Mutating a helical minibinder against a DUF2384 protein

The starting design is a 75-residue minibinder that lays two helices against a DUF2384 domain-containing protein from Georgenia yuyongxinii. All structures and outcomes here come from computation, not from measurement.

Target sequence: MTQIEAWLLGEPPLHELVRLLNAHLGTTLVAALSGATVSTLAERWAVVDGLVPSPPEEERLRAAHRIWMQLAAAEGSDVARAWFIGTNPVLDGIAPVMALREGRTKDVQDAATAFTTGTWAD

Starting design: MKKERFKKYLKTVIVSALSLKILAEAFKKILEKAREKTEDEEEKEEIEEALEEVKMEIKVFSEAYALHMKLLKKA

Predicted complex (target, then binder):
């Protein structure tokens, strides 16, 4: 997705999205959730005119951003960050970052909604 | 979120993160031994990929343990 297309759809430029995720989750976790094998890619994605994530990586990054915004708005940044890396029973005991890495973006979104609505424990 | 329910959540994650880290470290040792014993280069490459995944998982579980312990102390 080009920068112009992102703005027309109301989404931030991808490098700004990655910069925000890096600030909250750290480059290691951002690279992990995207499917990358090298953590320094998250730094390079966050730079204007830097590397461009592949389409699967971009999909995971955009999903992570939406879920981050939802959780941070509902519970605050510390809880949102803890949620992303904590083992999750709705996700079969794996962490949301690892589920995103596997491409399970819908499952992670559903788990985030369950967490914010309080149904995750039932 | 209710405070007691949140604390129960944190304790559950702390216990599971620690348990999973221990299992992942044991699995990493198994993979390292398999890497030393395999003669097939394709299998060796597959083992190396699995090792990279397990190392990432161990890091995530370690950070999860530390962060949830920190939140529990604040709660």
């Amino acid at each position: 997705m080009t920068q112009i297309e992102a703005w027309l759809l109301g989404e931030p430029p991808l490098h700004e999205l990655v910069r925000l995720l890096n600030a909250h989750l750290g480059t290691t976790l951002v690279a992990a959730l995207s499917g990358a094998t090298v953590s320094t890619l998250a730094e390079r994605w966050a730079v204007v005119d830097g590397l461009v994530p592949s389409p699967p990586e971009e999909e995971r990054l955009r999903a992570a951003h939406r879920i981050w915004m939802q959780l941070a708005a509902a519970e605050g940044s510390d809880v949102a960050r803890a949620w992303f890396i904590g083992t999750n029973p709705v996700l079969d005991g794996i962490a949301p970052v690892m589920a995103l890495r596997e491409g399970r973006t819908k499952d992670v979104q559903d788990a985030a909604t369950a967490f914010t609505t309080g149904t995750w424990a039932d | 979120m209710k405070k007691e329910r949140f604390k129960k959540y944190l304790k559950t994650v702390i216990v599971s993160a620690l348990s999973l880290k221990i299992l992942a470290e044991a699995f990493k040792k198994i993979l390292e031994k398999a890497r030393e014993k395999t003669e097939d280069e394709e299998e060796k490459e597959e083992i190396e990929e699995a090792l990279e995944e397990v190392k990432m998982e161990i890091k995530v579980f370690s950070e999860a343990y530390a962060l949830h312990m920190k939140l529990l102390k604040k709660a």

The binder's N-terminal end and first helix run past the target's Phe115, Trp120, Val79 and Gly86. Its second helix covers the target's Ala32, Ala82 and Ile85, with a salt bridge toward either end: binder Glu53 to target Arg101, and binder Lys74 to target Asp78. Each round mutates the working design, the best binder so far, and is compared with it.

The first round changes tyrosine 9 to methionine, which is predicted to be harmless but no improvement, so tyrosine stays. Both side chains lie against the target's Phe115 and Trp120 from the first helix, suggesting that a flexible nonpolar chain can stand in for the ring.

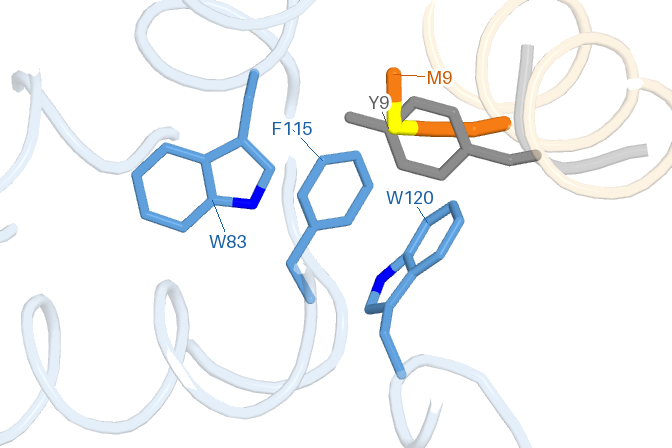
Tyrosine 9 to methionine near target Trp83, Phe115 and Trp120, with the old side chain gray, the new one orange and target residues blue. The close-ups each come from a single predicted structure, whose polar contacts are dashed; the text goes by what most predictions agree on, which may be fewer bonds.

Glutamate 53 to asparagine, with lysine 59 to glutamine, is computed to be neutral and is not kept. On the second helix, Asn53 replaces the salt bridge to target Arg101 with a hydrogen bond, and Gln59 still touches target Thr28. Neither charge appears essential.

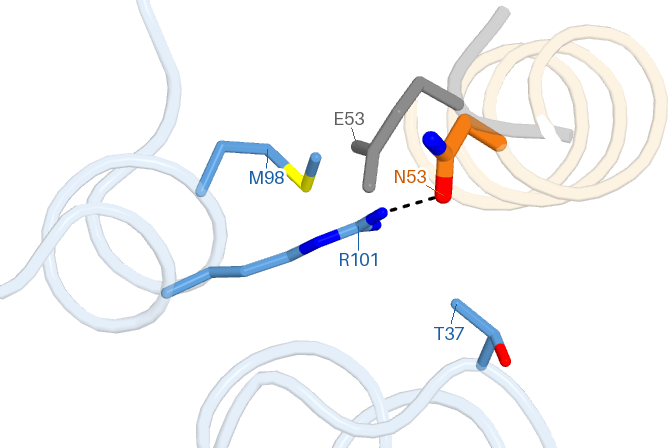
Glutamate 53 to asparagine, with target Thr37, Met98 and Arg101.

Valine 13 to serine and leucine 67 to phenylalanine come out far ahead in the prediction, and both enter the working design. Ser13 only grazes the target's Gly86 and Thr87, whereas valine rested on Gly86. On the second helix, Phe67 keeps leucine's contacts with target Arg81 and Ala82 and adds Asp78 and Ile85. A broad ring covering more of this target helix is a plausible explanation, though the two mutations cannot be separated.

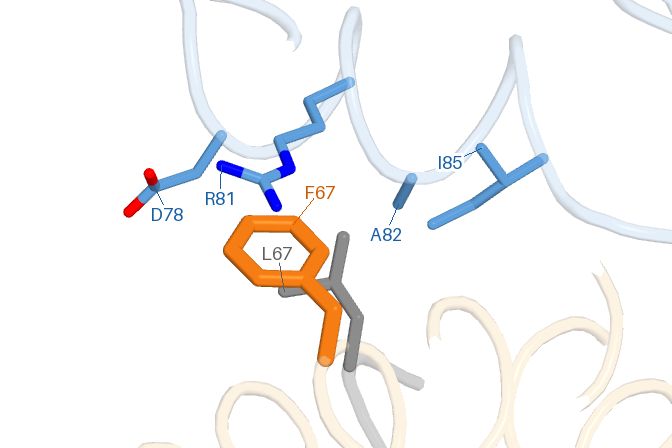
Leucine 67 to phenylalanine, with target Asp78, Arg81, Ala82 and Ile85.

Phenylalanine 6 to leucine and tyrosine 9 to tryptophan leave the prediction about level, so neither is adopted. Leu6 retains target Val79 but loses Ala82. Tyr9, which by now leans only on target Trp120, gives way to a larger ring reaching Ala82, Trp83 and Phe115. Gains and losses may cancel.

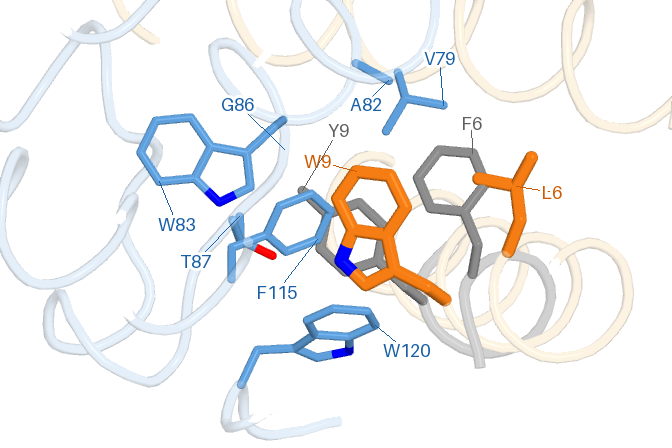
Phenylalanine 6 to leucine and tyrosine 9 to tryptophan, with target Val79, Ala82, Trp83, Phe115 and Trp120.

Lysine 74 to arginine is predicted to be harmless, without benefit, and lysine remains. Either positive side chain, at the end of the second helix, forms the salt bridge to target Asp78.

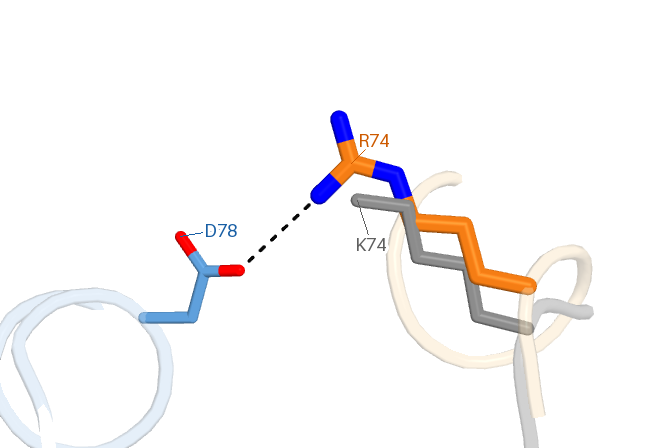
Lysine 74 to arginine, with target Asp78.

Next, phenylalanine 6 to histidine and phenylalanine 67 to arginine are computed to be strongly unfavorable and are dropped. His6 gains a hydrogen bond to target Glu75 but leaves Ala82. Arg67 gives up most of the ring's packing and brings a positive charge close to target Arg81, where repulsion is likely. The binder shifts, and its Lys74 loses the bridge to target Asp78.

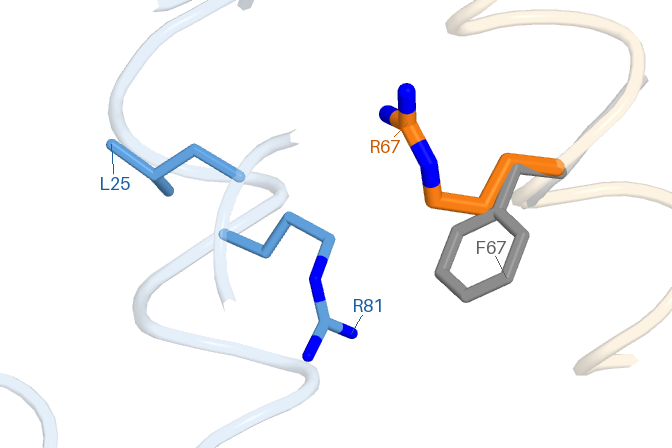
Phenylalanine 67 to arginine near target Leu25 and Arg81, with the old binder superimposed on the new pose.

With phenylalanine 6 to tryptophan and valine 60 to tryptophan, the design falls far behind in the prediction and is discarded. Trp6 adds target Phe115 to its contacts, while Trp60, on the second helix, trades target Val97 for Leu29 and Ala32. Nearby, binder Met56 loses target Arg101 and binder Glu63 loses target Leu29. The extra bulk may disturb the fit.

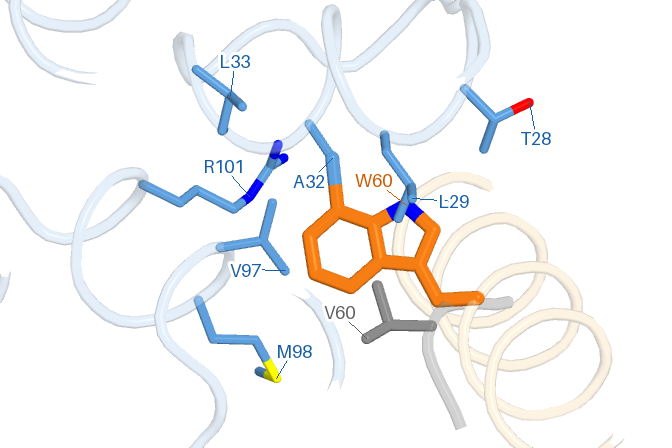
Valine 60 to tryptophan, with target Leu29, Ala32, Val97, Met98 and Arg101.

Tyrosine 9 to methionine, now paired with methionine 56 to isoleucine, is computed to be neutral, and the working design stands. Met9 keeps the contact with target Trp120. Ile56 exchanges target Ala32 for Met98 while staying against Arg101, so this site seems to accept more than one nonpolar shape.

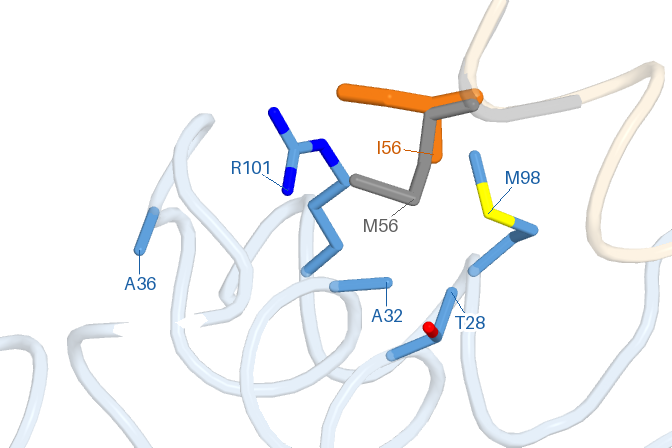
Methionine 56 to isoleucine, with target Ala32, Met98 and Arg101.

Methionine 1 to asparagine, glutamate 53 to arginine and phenylalanine 67 to methionine are together predicted to be very harmful and are set aside. Position 1 has no stable contact before or after. Arg53 switches the salt bridge from target Arg101 to Glu102, and Met67 no longer reaches target Asp78. Either the charge reversal or the missing ring could contribute.

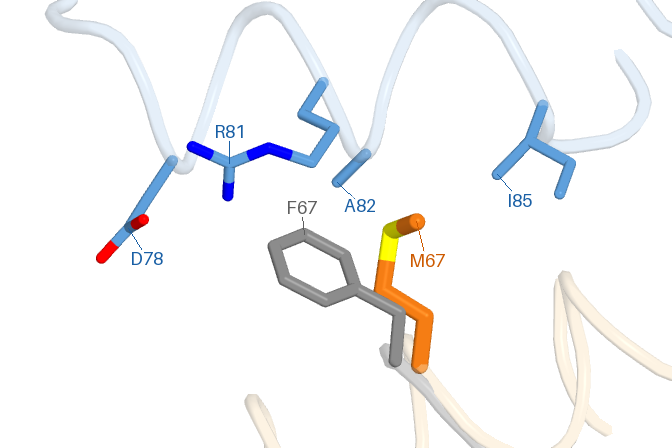
Phenylalanine 67 to methionine, with target Asp78, Arg81, Ala82 and Ile85.

The combination of tyrosine 9 to glutamate, glutamate 53 to valine and phenylalanine 67 to valine comes out far behind in the prediction and is not kept. The complex cannot be modelled reliably, so its contacts are unknown. The mutations remove the side chains that met target Trp120, Arg101 and the Ala82 region, perhaps too much to lose at once.

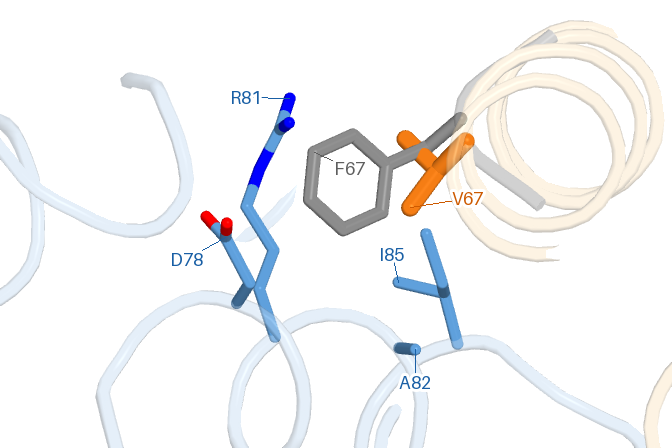
Phenylalanine 67 to valine, with target Asp78, Arg81, Ala82 and Ile85.

Tyrosine 9 to phenylalanine is computed to be favorable and joins the working design. Without its hydroxyl, the ring keeps target Trp120 and also settles against Ala82 and Trp83. A wholly nonpolar ring probably suits this hydrophobic patch. Reaching these residues is not the whole story, since tryptophan touched Ala82 and Trp83 in a pair that brought no gain.

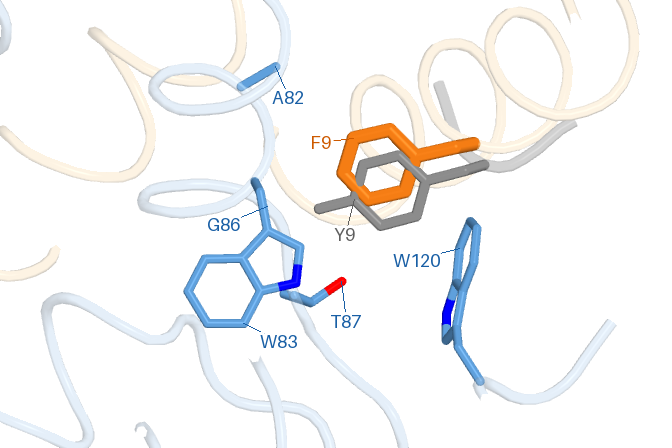
Tyrosine 9 to phenylalanine, with target Ala82, Trp83, Gly86, Thr87 and Trp120.

A round of methionine 56 to glutamine, lysine 59 to arginine and phenylalanine 67 to tryptophan is predicted to be very harmful, and all three are dropped. The more polar Gln56 moves from target Ala32 to Met98, and Arg59 mostly lets go of target Thr28. Trp67 keeps phenylalanine's partners and adds a hydrogen bond to the backbone of target Asp78. These contacts do not readily explain so large a setback.

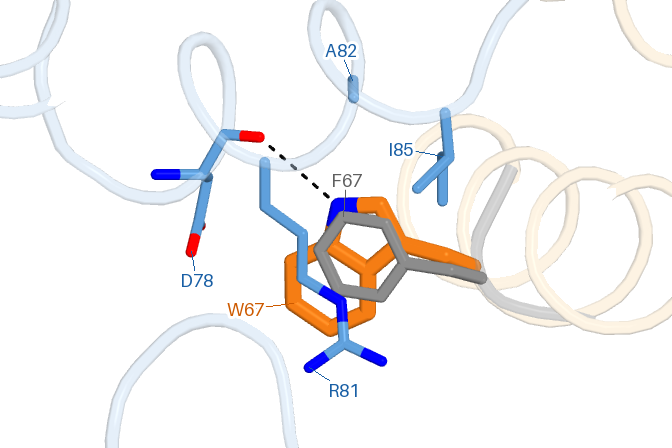
Phenylalanine 67 to tryptophan, with target Asp78, Arg81, Ala82 and Ile85.

Leucine 10 to phenylalanine, on its own, is computed to be strongly unfavorable, so leucine stays. Leu10, on the first helix, only brushes target Ala82. The ring packs against that alanine, while binder Phe6 leaves it for target Phe115 and Trp120. The new contact appears to come at a neighbor's expense.

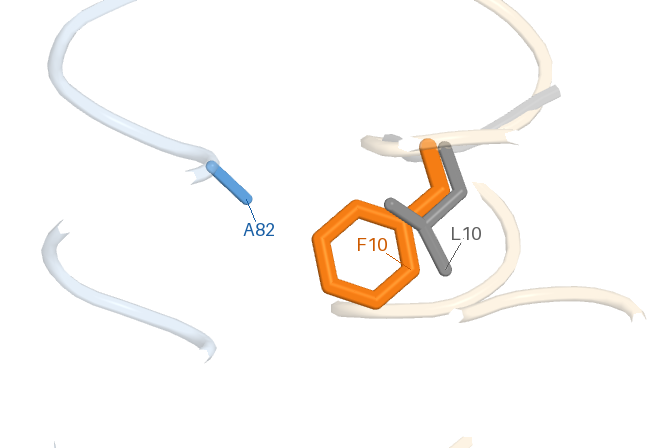
Leucine 10 to phenylalanine, with target Ala82.

Phenylalanine 9 to threonine and valine 60 to isoleucine come out far behind in the prediction and are discarded. The short, polar Thr9 holds none of the ring's contacts with target Ala82, Trp83 and Trp120. Ile60 trades target Val97 and Met98 for Ala32, and binder Glu63 loses a salt bridge to target Arg81. Emptying the aromatic patch is a likely cost, though both mutations may matter.

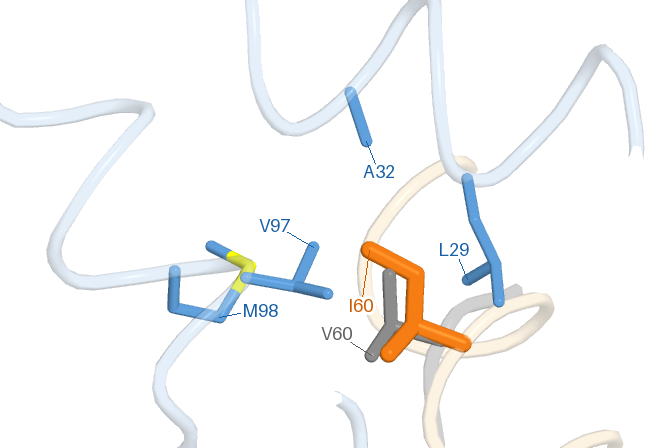
Valine 60 to isoleucine, with target Leu29, Ala32, Val97 and Met98.

Arginine 5 to methionine, alanine 64 to valine and leucine 71 to tyrosine are predicted to be very harmful as a set and go no further. No dependable pose emerges. The original side chains rest on target Trp120, Ile85 and Asp78, respectively. Larger residues at 64 and 71 might crowd the second helix, but that is conjecture.

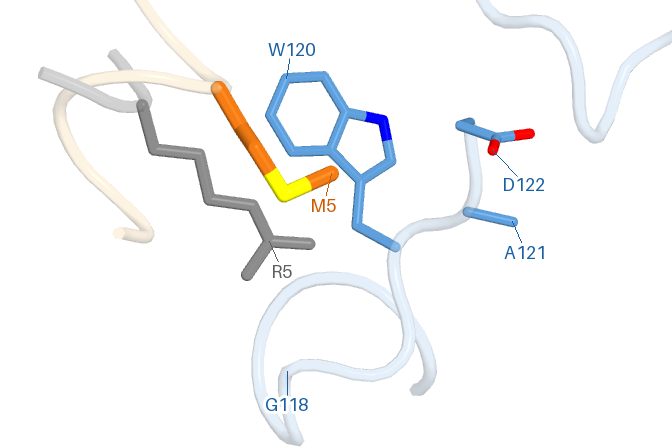
Arginine 5 to methionine, with target Gly118, Trp120, Ala121 and Asp122.

Methionine 1 to isoleucine, isoleucine 47 to valine and histidine 68 to leucine come out ahead in the prediction, and all are carried forward. Ile1 keeps a backbone hydrogen bond to target Glu75 and contacts with Phe115 and Trp120, and adds packing on Glu75 and Val79. Position 47 stays off the interface. Leu68 gives up histidine's hydrogen bond to the backbone of target Ala82 but still covers Ala82 and Ile85. Binder Ser13 gains a hydrogen bond to the backbone of target Thr87. Better nonpolar packing may underlie the shared gain.

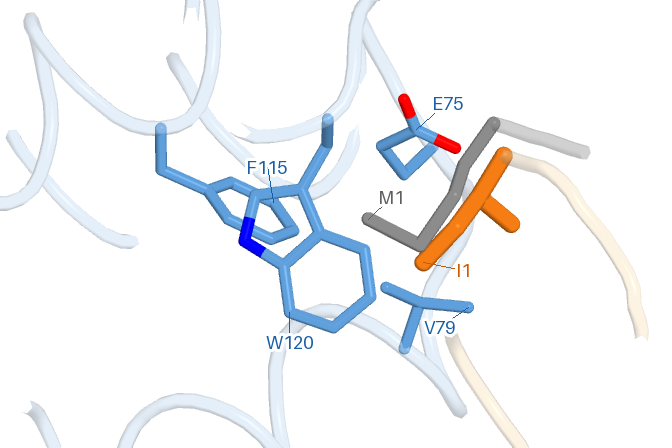
Methionine 1 to isoleucine, with target Glu75, Val79, Phe115 and Trp120.

Isoleucine 1 to leucine with glutamate 63 to threonine is computed to be unfavorable, and the working design is unchanged. Leu1 retains none of isoleucine's stable contacts. On the second helix, Thr63 touches target Leu29 but lacks glutamate's hydrogen bond to Thr28. Either loss could account for the result.

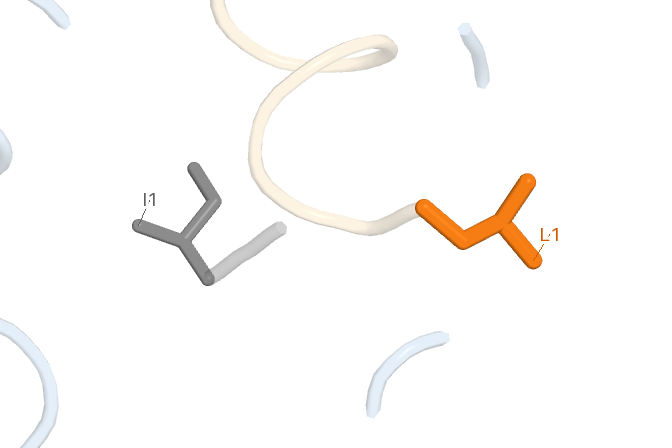
Isoleucine 1 to leucine, with the old binder superimposed on the new pose and no target residue near enough to draw.

Leucine 10 to methionine, threonine 12 to asparagine and leucine 68 to isoleucine are computed to be strongly unfavorable and are not adopted. Met10 loses leucine's faint touch on target Ala82, while Asn12, like threonine, only skims target Thr87. Ile68 keeps target Ile85 but loses Ala82, hinting that side-chain branching matters there, although no mutation is isolated.

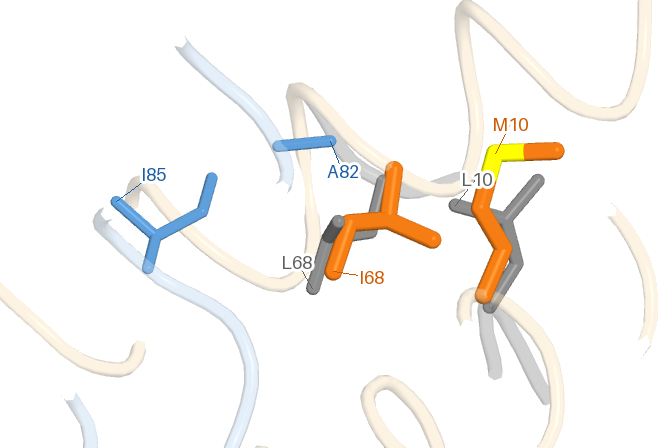
Leucine 68 to isoleucine and leucine 10 to methionine, with target Ala82 and Ile85.

The best design carries Ile1, Phe9, Ser13, Val47, Phe67 and Leu68. It comes out far ahead of the start in the prediction, with a confidently modelled interface.

Final design: IKKERFKKFLKTSIVSALSLKILAEAFKKILEKAREKTEDEEEKEEVEEALEEVKMEIKVFSEAYAFLMKLLKKA

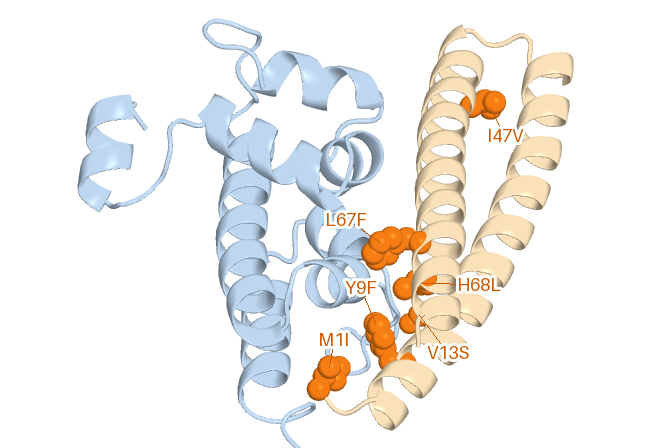
The final complex, with the target pale blue, the binder pale orange and side chains that differ from the start as orange spheres.

The predictions favor a binder that covers the target's Val79, Ala82, Ile85 and Trp120 with well-fitted nonpolar side chains. On the binder, that means phenylalanines at 6, 9 and 67, supported by Ile1 and Leu68. Only the gain from Phe9 is isolated, but every combination that replaces Phe67 falls far behind. Modest sizes appear to suit binder Leu10, Ser13, Val60 and Ala64, while position 56 accepts methionine or isoleucine.

Around this core, the predictions favor keeping polar partners for the target's Asp78, Arg101 and Thr28: lysine or arginine at binder position 74, glutamate or asparagine at 53, and glutamate at 63. They argue against phenylalanine at 10 and, from combined mutations only, against a short or charged residue at 9, extra bulk at 60, and a positive charge at 67 beside the target's Arg81.